The target is a bacterial DUF2116 family Zn-ribbon domain-containing protein.

Target sequence: MKNKCKICKKTIIGRSDKIFCSTYCKNYYHKHLRYATKKAAVEINGFLKRNYAILLELVGKNKTQRKVYRNLLANKNFRFKYHTHLQTNSKGKTYHYIYDLAWMPFSDDEILIIRKRNP

Starting antibody Fv, with its heavy (H:) and light (L:) chains each numbered sequentially: VH: EVQLVESGGGVVQPGGSLRLSCVASGFTFGNYRTNWVRQAPGKGLEWVAFVRSGGSSKYYAESVRGRFTISRDDSKNTVFLQMDSLRPEDTAIYYCAKGNRNYRARYISSILEHWGQGTLVTVSS VL: QSALTQPASVSGSPGQSITISCTGTTSDLGEDNFVSWYQQHPGKAPKAIIFDDDERPSGISNRFSGSKFGNTASLTISGLQAEDEADYYCAAYGENNRWLFGGGTKVTVL

In silico complex, binder last:
């Protein structure tokens, strides 16, 4: 089977690893891919940015760790289920990362907020 | 001005019981954790227990778990330490200390902020 | 529980700076533990001088500073004065709702 352009479906002449017949089709494909990706991500990226701003304000510029009550975050409409990644420590506690900040259930109704230099 | 005044210390035989009291003034007692910390003669500090505001949660050092009970009466600005099954190694000055603010604080500081002058407990035969 | 390790004594001359170390396990003195420091003069109750690793309570001289790196906390006293001669205790508070104290360091001003 001969290689066909991913966009216009014309037969590609040249190297076997070519996907597009022209710079026009290549640019069209990548423009559409960028738009679709932005559209799919916009809502959750908004939640992550808001969560980050809340944690950043609470930890401040000069501290690497702070404790707050869970209700403080709840009252700021913090969205607890949205994070970038998770890490569980050897004590079984899960750090919920949002970029270079993380939160963790510290005890009962207390939340630890930590700034990480290498998230 | 913040004041914490301990009382109830004394001499008791091994296996006996004592009840310590700490009366607080000069701050909104119900907003703060209250701790007991002890110091054996010539030795260092050892945390014993704390109770959260309202008495909702109580925490103990392993060395006293099951023998000591911390409690509070916010209407009297008083925290108590009931000490049962006392041992010679419980001989110490017992300090009451004002701890972290629990409710409506923006931040929760980890500090034993203000201390009383202590009450002496001696456990000897 | 593991005790936090402090040197038994540290000495310095008036006007000098001294540093007291406080070392524990990752469980006792890691990034999820908060460190505080207490000064105790003979016959007196302890007094908080540093909390939350590096914060000073109101009324505490800026000659006292705290830091924490890895599993080691440090108290630095700059401009050492005769009245700084006392016992100093580090303490750690963690997720298990327990306080651990170091064994104490006697500071002598020469």
């Amino acid at each position: 089977m001969k290689n066909k352009c991913k966009i216009c479906k014309k037969t590609i002449i040249g190297r076997s690893d070519k996907i597009f017949c022209s710079t026009y089709c290549k640019n069209y494909y990548h423009k559409h891919l960028r738009y679709a990706t932005k559209k799919a991500a916009v809502e959750i990226n908004g939640f992550l940015k808001r969560n980050y701003a809340i944690l950043l304000e609470l930890v401040g510029k000069n501290k690497t760790q702070r404790k707050v009550y869970r209700n403080l975050l709840a009252n700021k409409n913090f969205r607890f289920k949205y994070h970038t990644h998770l890490q569980t420590n050897s004590k079984g506690k899960t750090y919920h990362y949002i970029y270079d900040l993380a939160w963790m259930p510290f005890s009962d109704d207390e939340i630890l907020i930590i700034r990480k230099r290498n998230p | 001005e913040v004041q914490l005044v301990e009382s109830g210390g004394g001499v008791v035989q091994p296996g006996g019981s004592l009840r310590l009291s700490c009366v607080a003034s000069g701050f909104t007692f119900g907003n703060y954790r209250t701790n007991w910390v002890r110091q054996a003669p010539g030795k260092g500090l050892e945390w014993v227990a704390f109770v959260r505001s309202g008495g909702s949660s109580k925490y103990y050092a392993e060395s006293v778990r099951g023998r000591f009970t911390i409690s509070r009466d916010d209407s009297k600005n008083t925290v108590f330490l009931q000490m049962d099954s006392l041992r010679p190694e419980d001989t110490a000055i017992y300090y009451c200390a004002k701890g972290n603010r629990n409710y409506r604080a923006r931040y929760i500081s980890s500090i034993l902020e203000h201390w009383g002058q202590g009450t002496l407990v001696t456990v000897s035969s | 529980q593991s005790a936090l390790t402090q040197p038994a004594s540290v000495s310095g001359s008036p006007g000098q700076s001294i540093t007291i170390s406080c070392t524990g396990t990752t469980s006792d003195l890691g990034e999820d533990n908060f460190v505080s420091w207490y000064q105790q003069h003979p016959g007196k109750a302890p007094k908080a001088i540093i909390f939350d690793d590096d914060e000073r309570p109101s009324g505490i001289s800026n000659r006292f500073s705290g830091s924490k790196f890895g599993n080691t906390a440090s108290l630095t006293i700059s401009g050492l004065q005769a009245e700084d001669e006392a016992d100093y205790y580090c303490a750690a508070y963690g997720e298990n709702n327990r306080w651990l104290f170091g064994g104490g360091t006697k500071v002598t001003v020469l």

Every structure and binding outcome here is predicted by computation, and none is measured.

Relative to the starting baseline, the mutant with H:Y107V, H:I108W and L:S27T probably binds far worse. In CDR-H3, H:Tyr107 originally hydrogen-bonds to the backbone of the target's Leu58 and rests against Leu58 and Arg66, while H:Ile108 pairs backbones with Lys67 and nestles among Lys67, Val68, Tyr69 and Glu110. In CDR-L1, L:Ser27 makes a backbone hydrogen bond to Lys91. The mutant cannot be placed reliably on the target. Losing the tyrosine or crowding in a tryptophan could be responsible, but the effects cannot be separated.

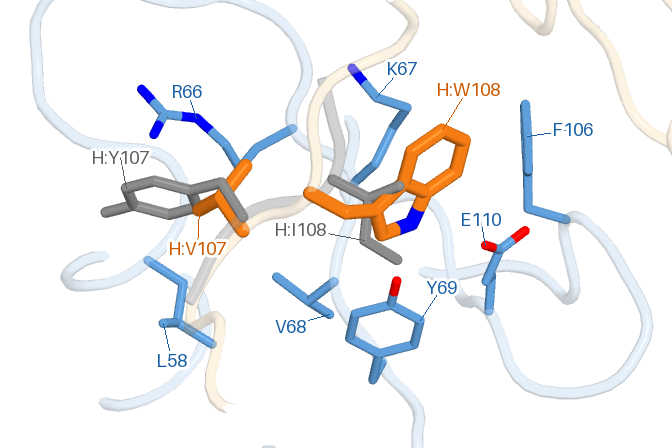
H:I108W and H:Y107V beside the target's Leu58, Arg66, Lys67 and Tyr69, with old side chains gray, new ones orange and target residues blue. Dashes in these pictures mark polar contacts in a single prediction; the text goes by what most predictions agree on, which may be fewer bonds.

Together, H:Y103F, L:D52I and L:G94E sharply lower predicted affinity. Beforehand, H:Tyr103 in CDR-H3 grazes the target's Tyr69, L:Asp52 in CDR-L2 has a backbone hydrogen bond to Lys63, and L:Gly94 in CDR-L3 brushes Phe106. Again no dependable complex emerges, and these modest contacts do not explain why.

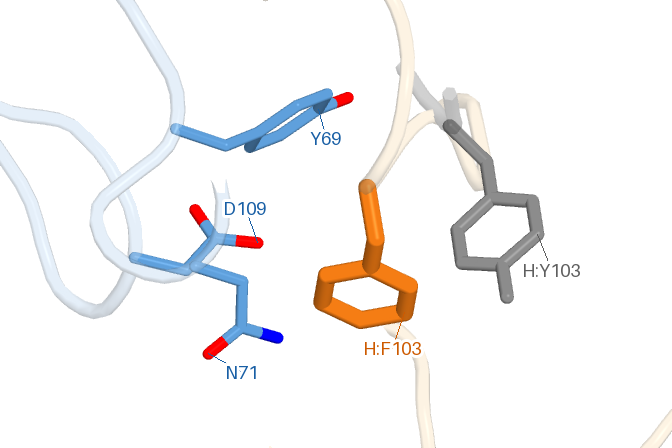
H:Y103F with the target's Tyr69, Asn71 and Asp109.

The L:D53S mutant's affinity probably rises far above the baseline. This CDR-L2 aspartate hydrogen-bonds to the target's Gln65, which serine only skims. Elsewhere, L:Glu31 gains a backbone hydrogen bond to Gln65 and leans on Lys116, and H:Arg52 settles against Asp108. The smaller, neutral side chain may let neighboring loops seat better. This mutant becomes the baseline.

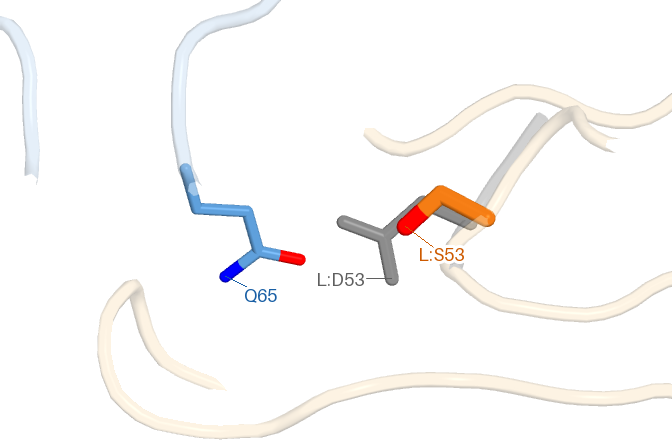
L:D53S with the target's Gln65.

With H:Y32F, H:G99R and H:I108V, the complex is expected to form more readily. H:Arg99 gives CDR-H3 a salt bridge to the target's Glu110 where glycine made no lasting contact, although it also approaches the like-charged Lys67. H:Val108 preserves isoleucine's backbone pairing and packing, and H:32 in CDR-H1 stays clear of the target. H:Arg33 switches from Glu110 to Asp108, and H:Arg101 gains a bridge to Asp109. Extra positive charge at this acidic patch plausibly helps, though no substitution is isolated. All three carry forward.

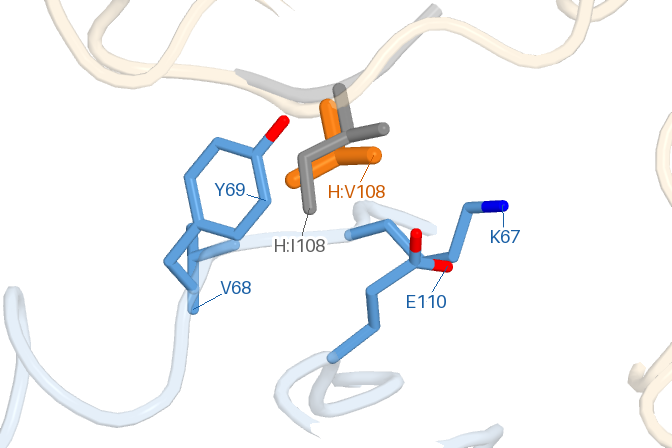
H:I108V with the target's Lys67, Val68, Tyr69 and Glu110.

The L:G94Q mutant should bind less tightly than the baseline. Glutamine adds little in CDR-L3, lightly touching the target's Ser107 as well as Phe106. Nearby, L:Tyr93 gains a hydrogen bond to Glu110, while H:Arg101 loses its salt bridge to that residue. With gains and losses mixed, the contacts give no clear cause.

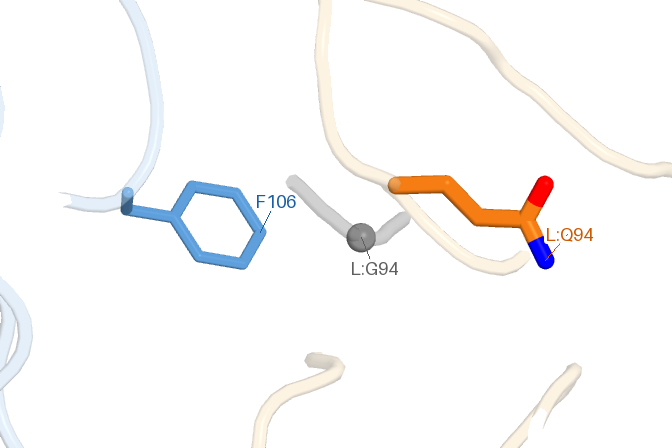
L:G94Q with the target's Phe106.

The modelled complex carrying H:T34S, H:R106G and H:Y107F holds together far less tightly than the baseline. H:34 in CDR-H1 makes no lasting contact either way. In CDR-H3, H:Gly106 gives up arginine's salt bridge to the target's Glu57 and its packing on Leu58, and pairs backbones with Tyr69 instead. H:Phe107 still packs but lacks the hydroxyl that bonds to Leu58. That missing bond, or the flexibility glycine brings, may unsettle the loop.

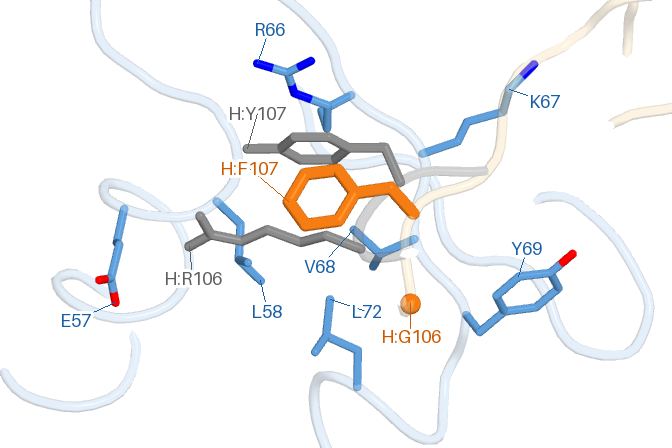
H:Y107F and H:R106G with the target's Glu57, Leu58, Arg66 and Tyr69.

Relative to the baseline, the mutant with L:D32E, L:F34N and L:E95G probably binds far worse. L:32 in CDR-L1 and L:95 in CDR-L3 both lose salt bridges to the target's Lys91, with L:Glu32 hydrogen-bonding to Tyr95 instead. L:Gly95 also gives up packing on Lys93 and Phe106. The ring of L:Phe34, which spans Gln65 to Lys67, Phe106 and Leu112, is exchanged for a hydrogen bond to Gln65. The binder shifts position, plausibly because so much packing disappears.

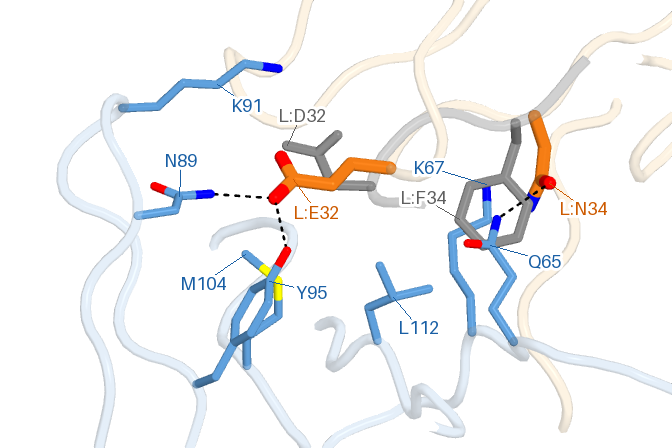
L:D32E and L:F34N with the target's Gln65, Lys67, Lys91, Tyr95 and Leu112.

Combining H:Y103F, H:S110A and L:E31S greatly reduces computed affinity. Both CDR-H3 substitutions remove hydroxyls: H:103 loses its hydrogen bond to the target's Asp109 along with its packing on Tyr69, and H:110 loses its bond to Lys67. In CDR-L1, L:Ser31 keeps the backbone bond to Gln65 but forfeits glutamate's salt bridge to Lys116 and packing on Ile114. These losses may add up.

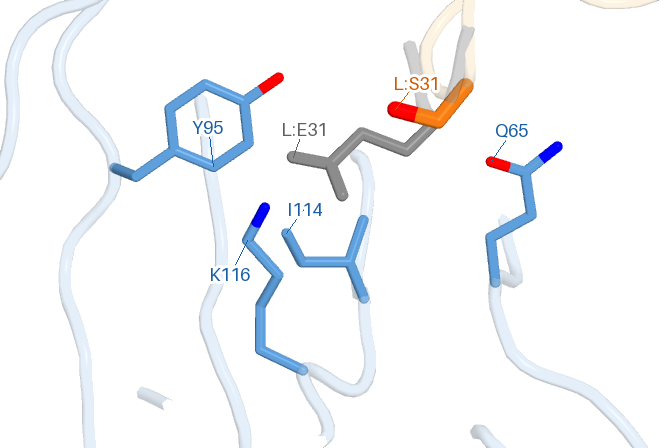
L:E31S with the target's Gln65, Tyr95, Ile114 and Lys116.

The H:Y107E mutant's affinity probably sinks far below the baseline. Glutamate forms a salt bridge with the target's Arg66, but abandons Leu58 and Val68, including the hydrogen bond to the Leu58 backbone. Because this substitution comes alone, it is good evidence that the site prefers tyrosine. An exposed charge pair apparently cannot replace a ring that covers nonpolar surface and donates a hydrogen bond.

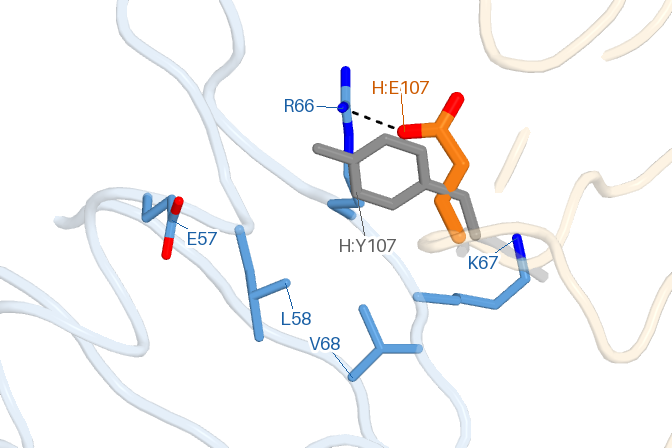
H:Y107E with the target's Leu58, Arg66 and Val68.

If the binder takes H:R101M, H:Y103F and L:D52S, the complex is predicted to form much less readily. H:Arg101 in CDR-H3 engages the target's Asp108, Asp109 and Glu110, whereas methionine simply lies against Tyr69. H:Phe103 keeps its Tyr69 packing but cannot hydrogen-bond to Asp109, and L:Ser52 drops the backbone bond to Lys63. Withdrawing partners from the acidic patch is a likely cost, though the blame cannot be apportioned.

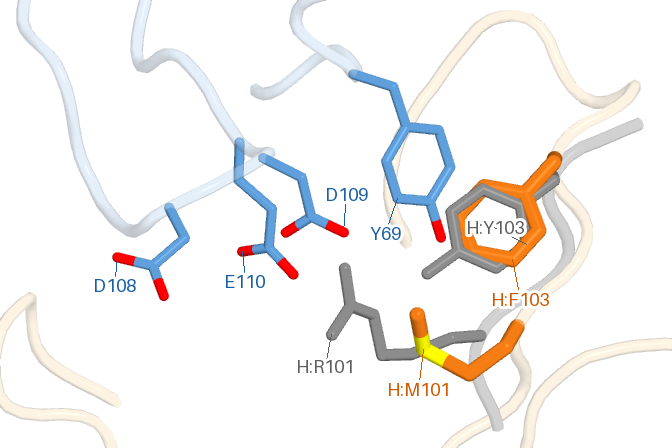
H:R101M and H:Y103F with the target's Tyr69, Asp108, Asp109 and Glu110.

The mutant with H:R106I, L:D32G and L:G94Q should bind more tightly than the baseline. H:Ile106 loses the salt bridge to the target's Glu57 but also removes a positive charge near Lys76, leaving only light contacts around Leu58 and Leu72. L:Gly32 trades the Lys91 salt bridge for backbone hydrogen bonds to Gln65 and Lys67, while L:Asn33 bonds to Lys91 and L:Glu31 to Tyr95. This suggests a better-seated CDR-L1. L:Gln94 only grazes Phe106 and was unfavorable alone, so it may be a passenger. All three enter the baseline.

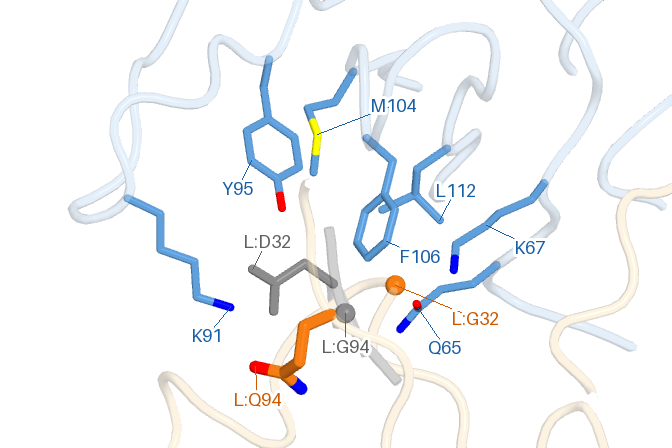
L:D32G and L:G94Q with the target's Gln65, Lys67, Lys91 and Phe106.

The modelled complex with L:G32D is far weaker than the baseline. Restoring aspartate recovers the salt bridge to the target's Lys91 and adds a hydrogen bond to Asn89. However, the backbone bonds to Gln65 and Lys67 vanish, and L:Glu31 lets go of Tyr95 and Ile114. This reversal isolates L:32 and suggests that aspartate holds the loop in a less favorable arrangement.

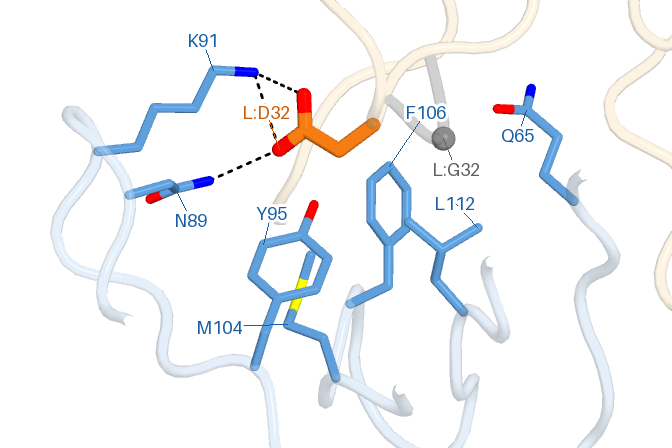
L:G32D with the target's Gln65, Asn89, Lys91 and Tyr95.

Relative to the baseline, the mutant with H:R101I, H:Y107F and L:G32D probably binds far worse. H:Ile101 still rests on the target's Tyr69 but loses the Asp109 salt bridge, and H:Phe107 packs without hydrogen-bonding to Leu58. L:Asp32 again swaps its backbone bonds for Lys91. Since L:G32D is so costly alone, the result says little about the heavy-chain substitutions.

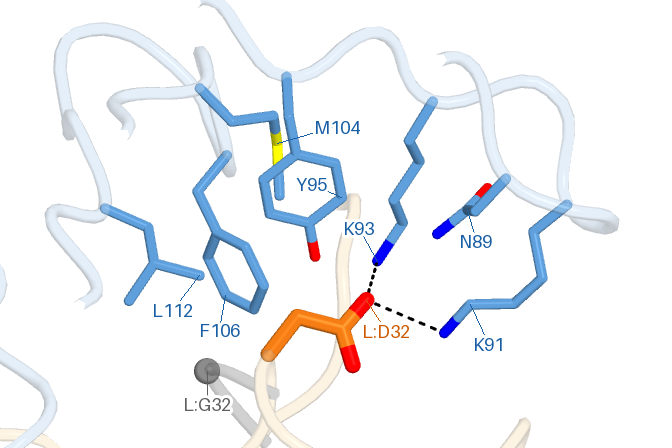
L:G32D with the target's Asn89, Lys91, Lys93 and Tyr95.

L:G32Y leaves predicted affinity about unchanged. Tyrosine gives up glycine's backbone bonds to the target's Gln65 and Lys67 but lies against Met104, Phe106 and Leu112. That nonpolar packing seems to compensate, so small size is not essential here, and aspartate's problem may instead be its charge. The baseline keeps glycine.

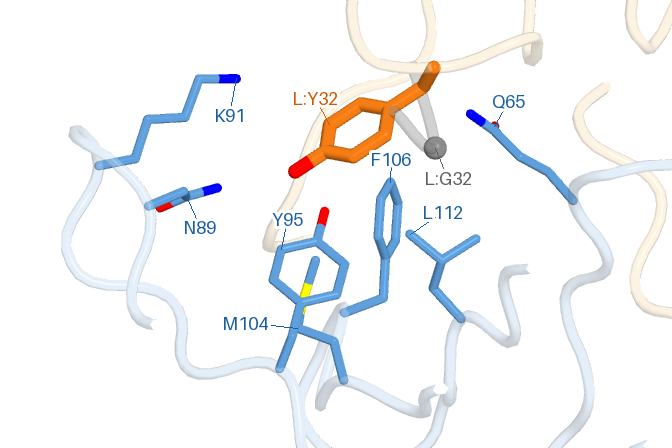
L:G32Y with the target's Met104, Phe106 and Leu112.

The best design overall carries H:Y32F, H:G99R, H:R106I, H:I108V, L:D32G, L:D53S and L:G94Q. It is predicted to bind far better than the start, with a confidently modelled interface.

Final sequence: VH: EVQLVESGGGVVQPGGSLRLSCVASGFTFGNFRTNWVRQAPGKGLEWVAFVRSGGSSKYYAESVRGRFTISRDDSKNTVFLQMDSLRPEDTAIYYCAKRNRNYRAIYVSSILEHWGQGTLVTVSS VL: QSALTQPASVSGSPGQSITISCTGTTSDLGEGNFVSWYQQHPGKAPKAIIFDSDERPSGISNRFSGSKFGNTASLTISGLQAEDEADYYCAAYQENNRWLFGGGTKVTVL

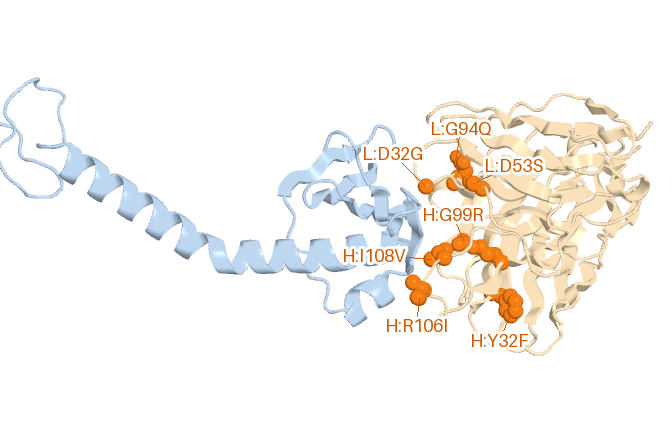
The whole final complex, with the target pale blue, the binder pale orange and side chains that differ from the start as orange spheres.

The predictions favor a binder that grips the target's strand from Gln65 to Tyr69 through backbone hydrogen bonds and close packing. Tyrosine at H:107 has the firmest support, with its ring on Arg66 and Val68 and its hydrogen bond to Leu58. Beside it, H:108 suits a branched aliphatic residue such as valine or isoleucine, and L:34 contributes an aromatic ring. At L:32, either glycine's backbone bonds or tyrosine's packing will serve, and L:53 does better as serine than as aspartate.

Around that core, the models favor complementary charges. Arginines at H:33, H:52, H:99 and H:101 meet the target's Asp108, Asp109 and Glu110, while acidic L:Glu31, L:Asp54, L:Glu55 and L:Glu95 meet Lys116, Lys63 and Lys91, although none of these is tested alone. The clearest things to avoid are aspartate at L:32 and glutamate at H:107, each of which makes a salt bridge yet is predicted to weaken binding greatly. On this target, a charge pair appears to be a poor trade for close packing or a bond to the backbone.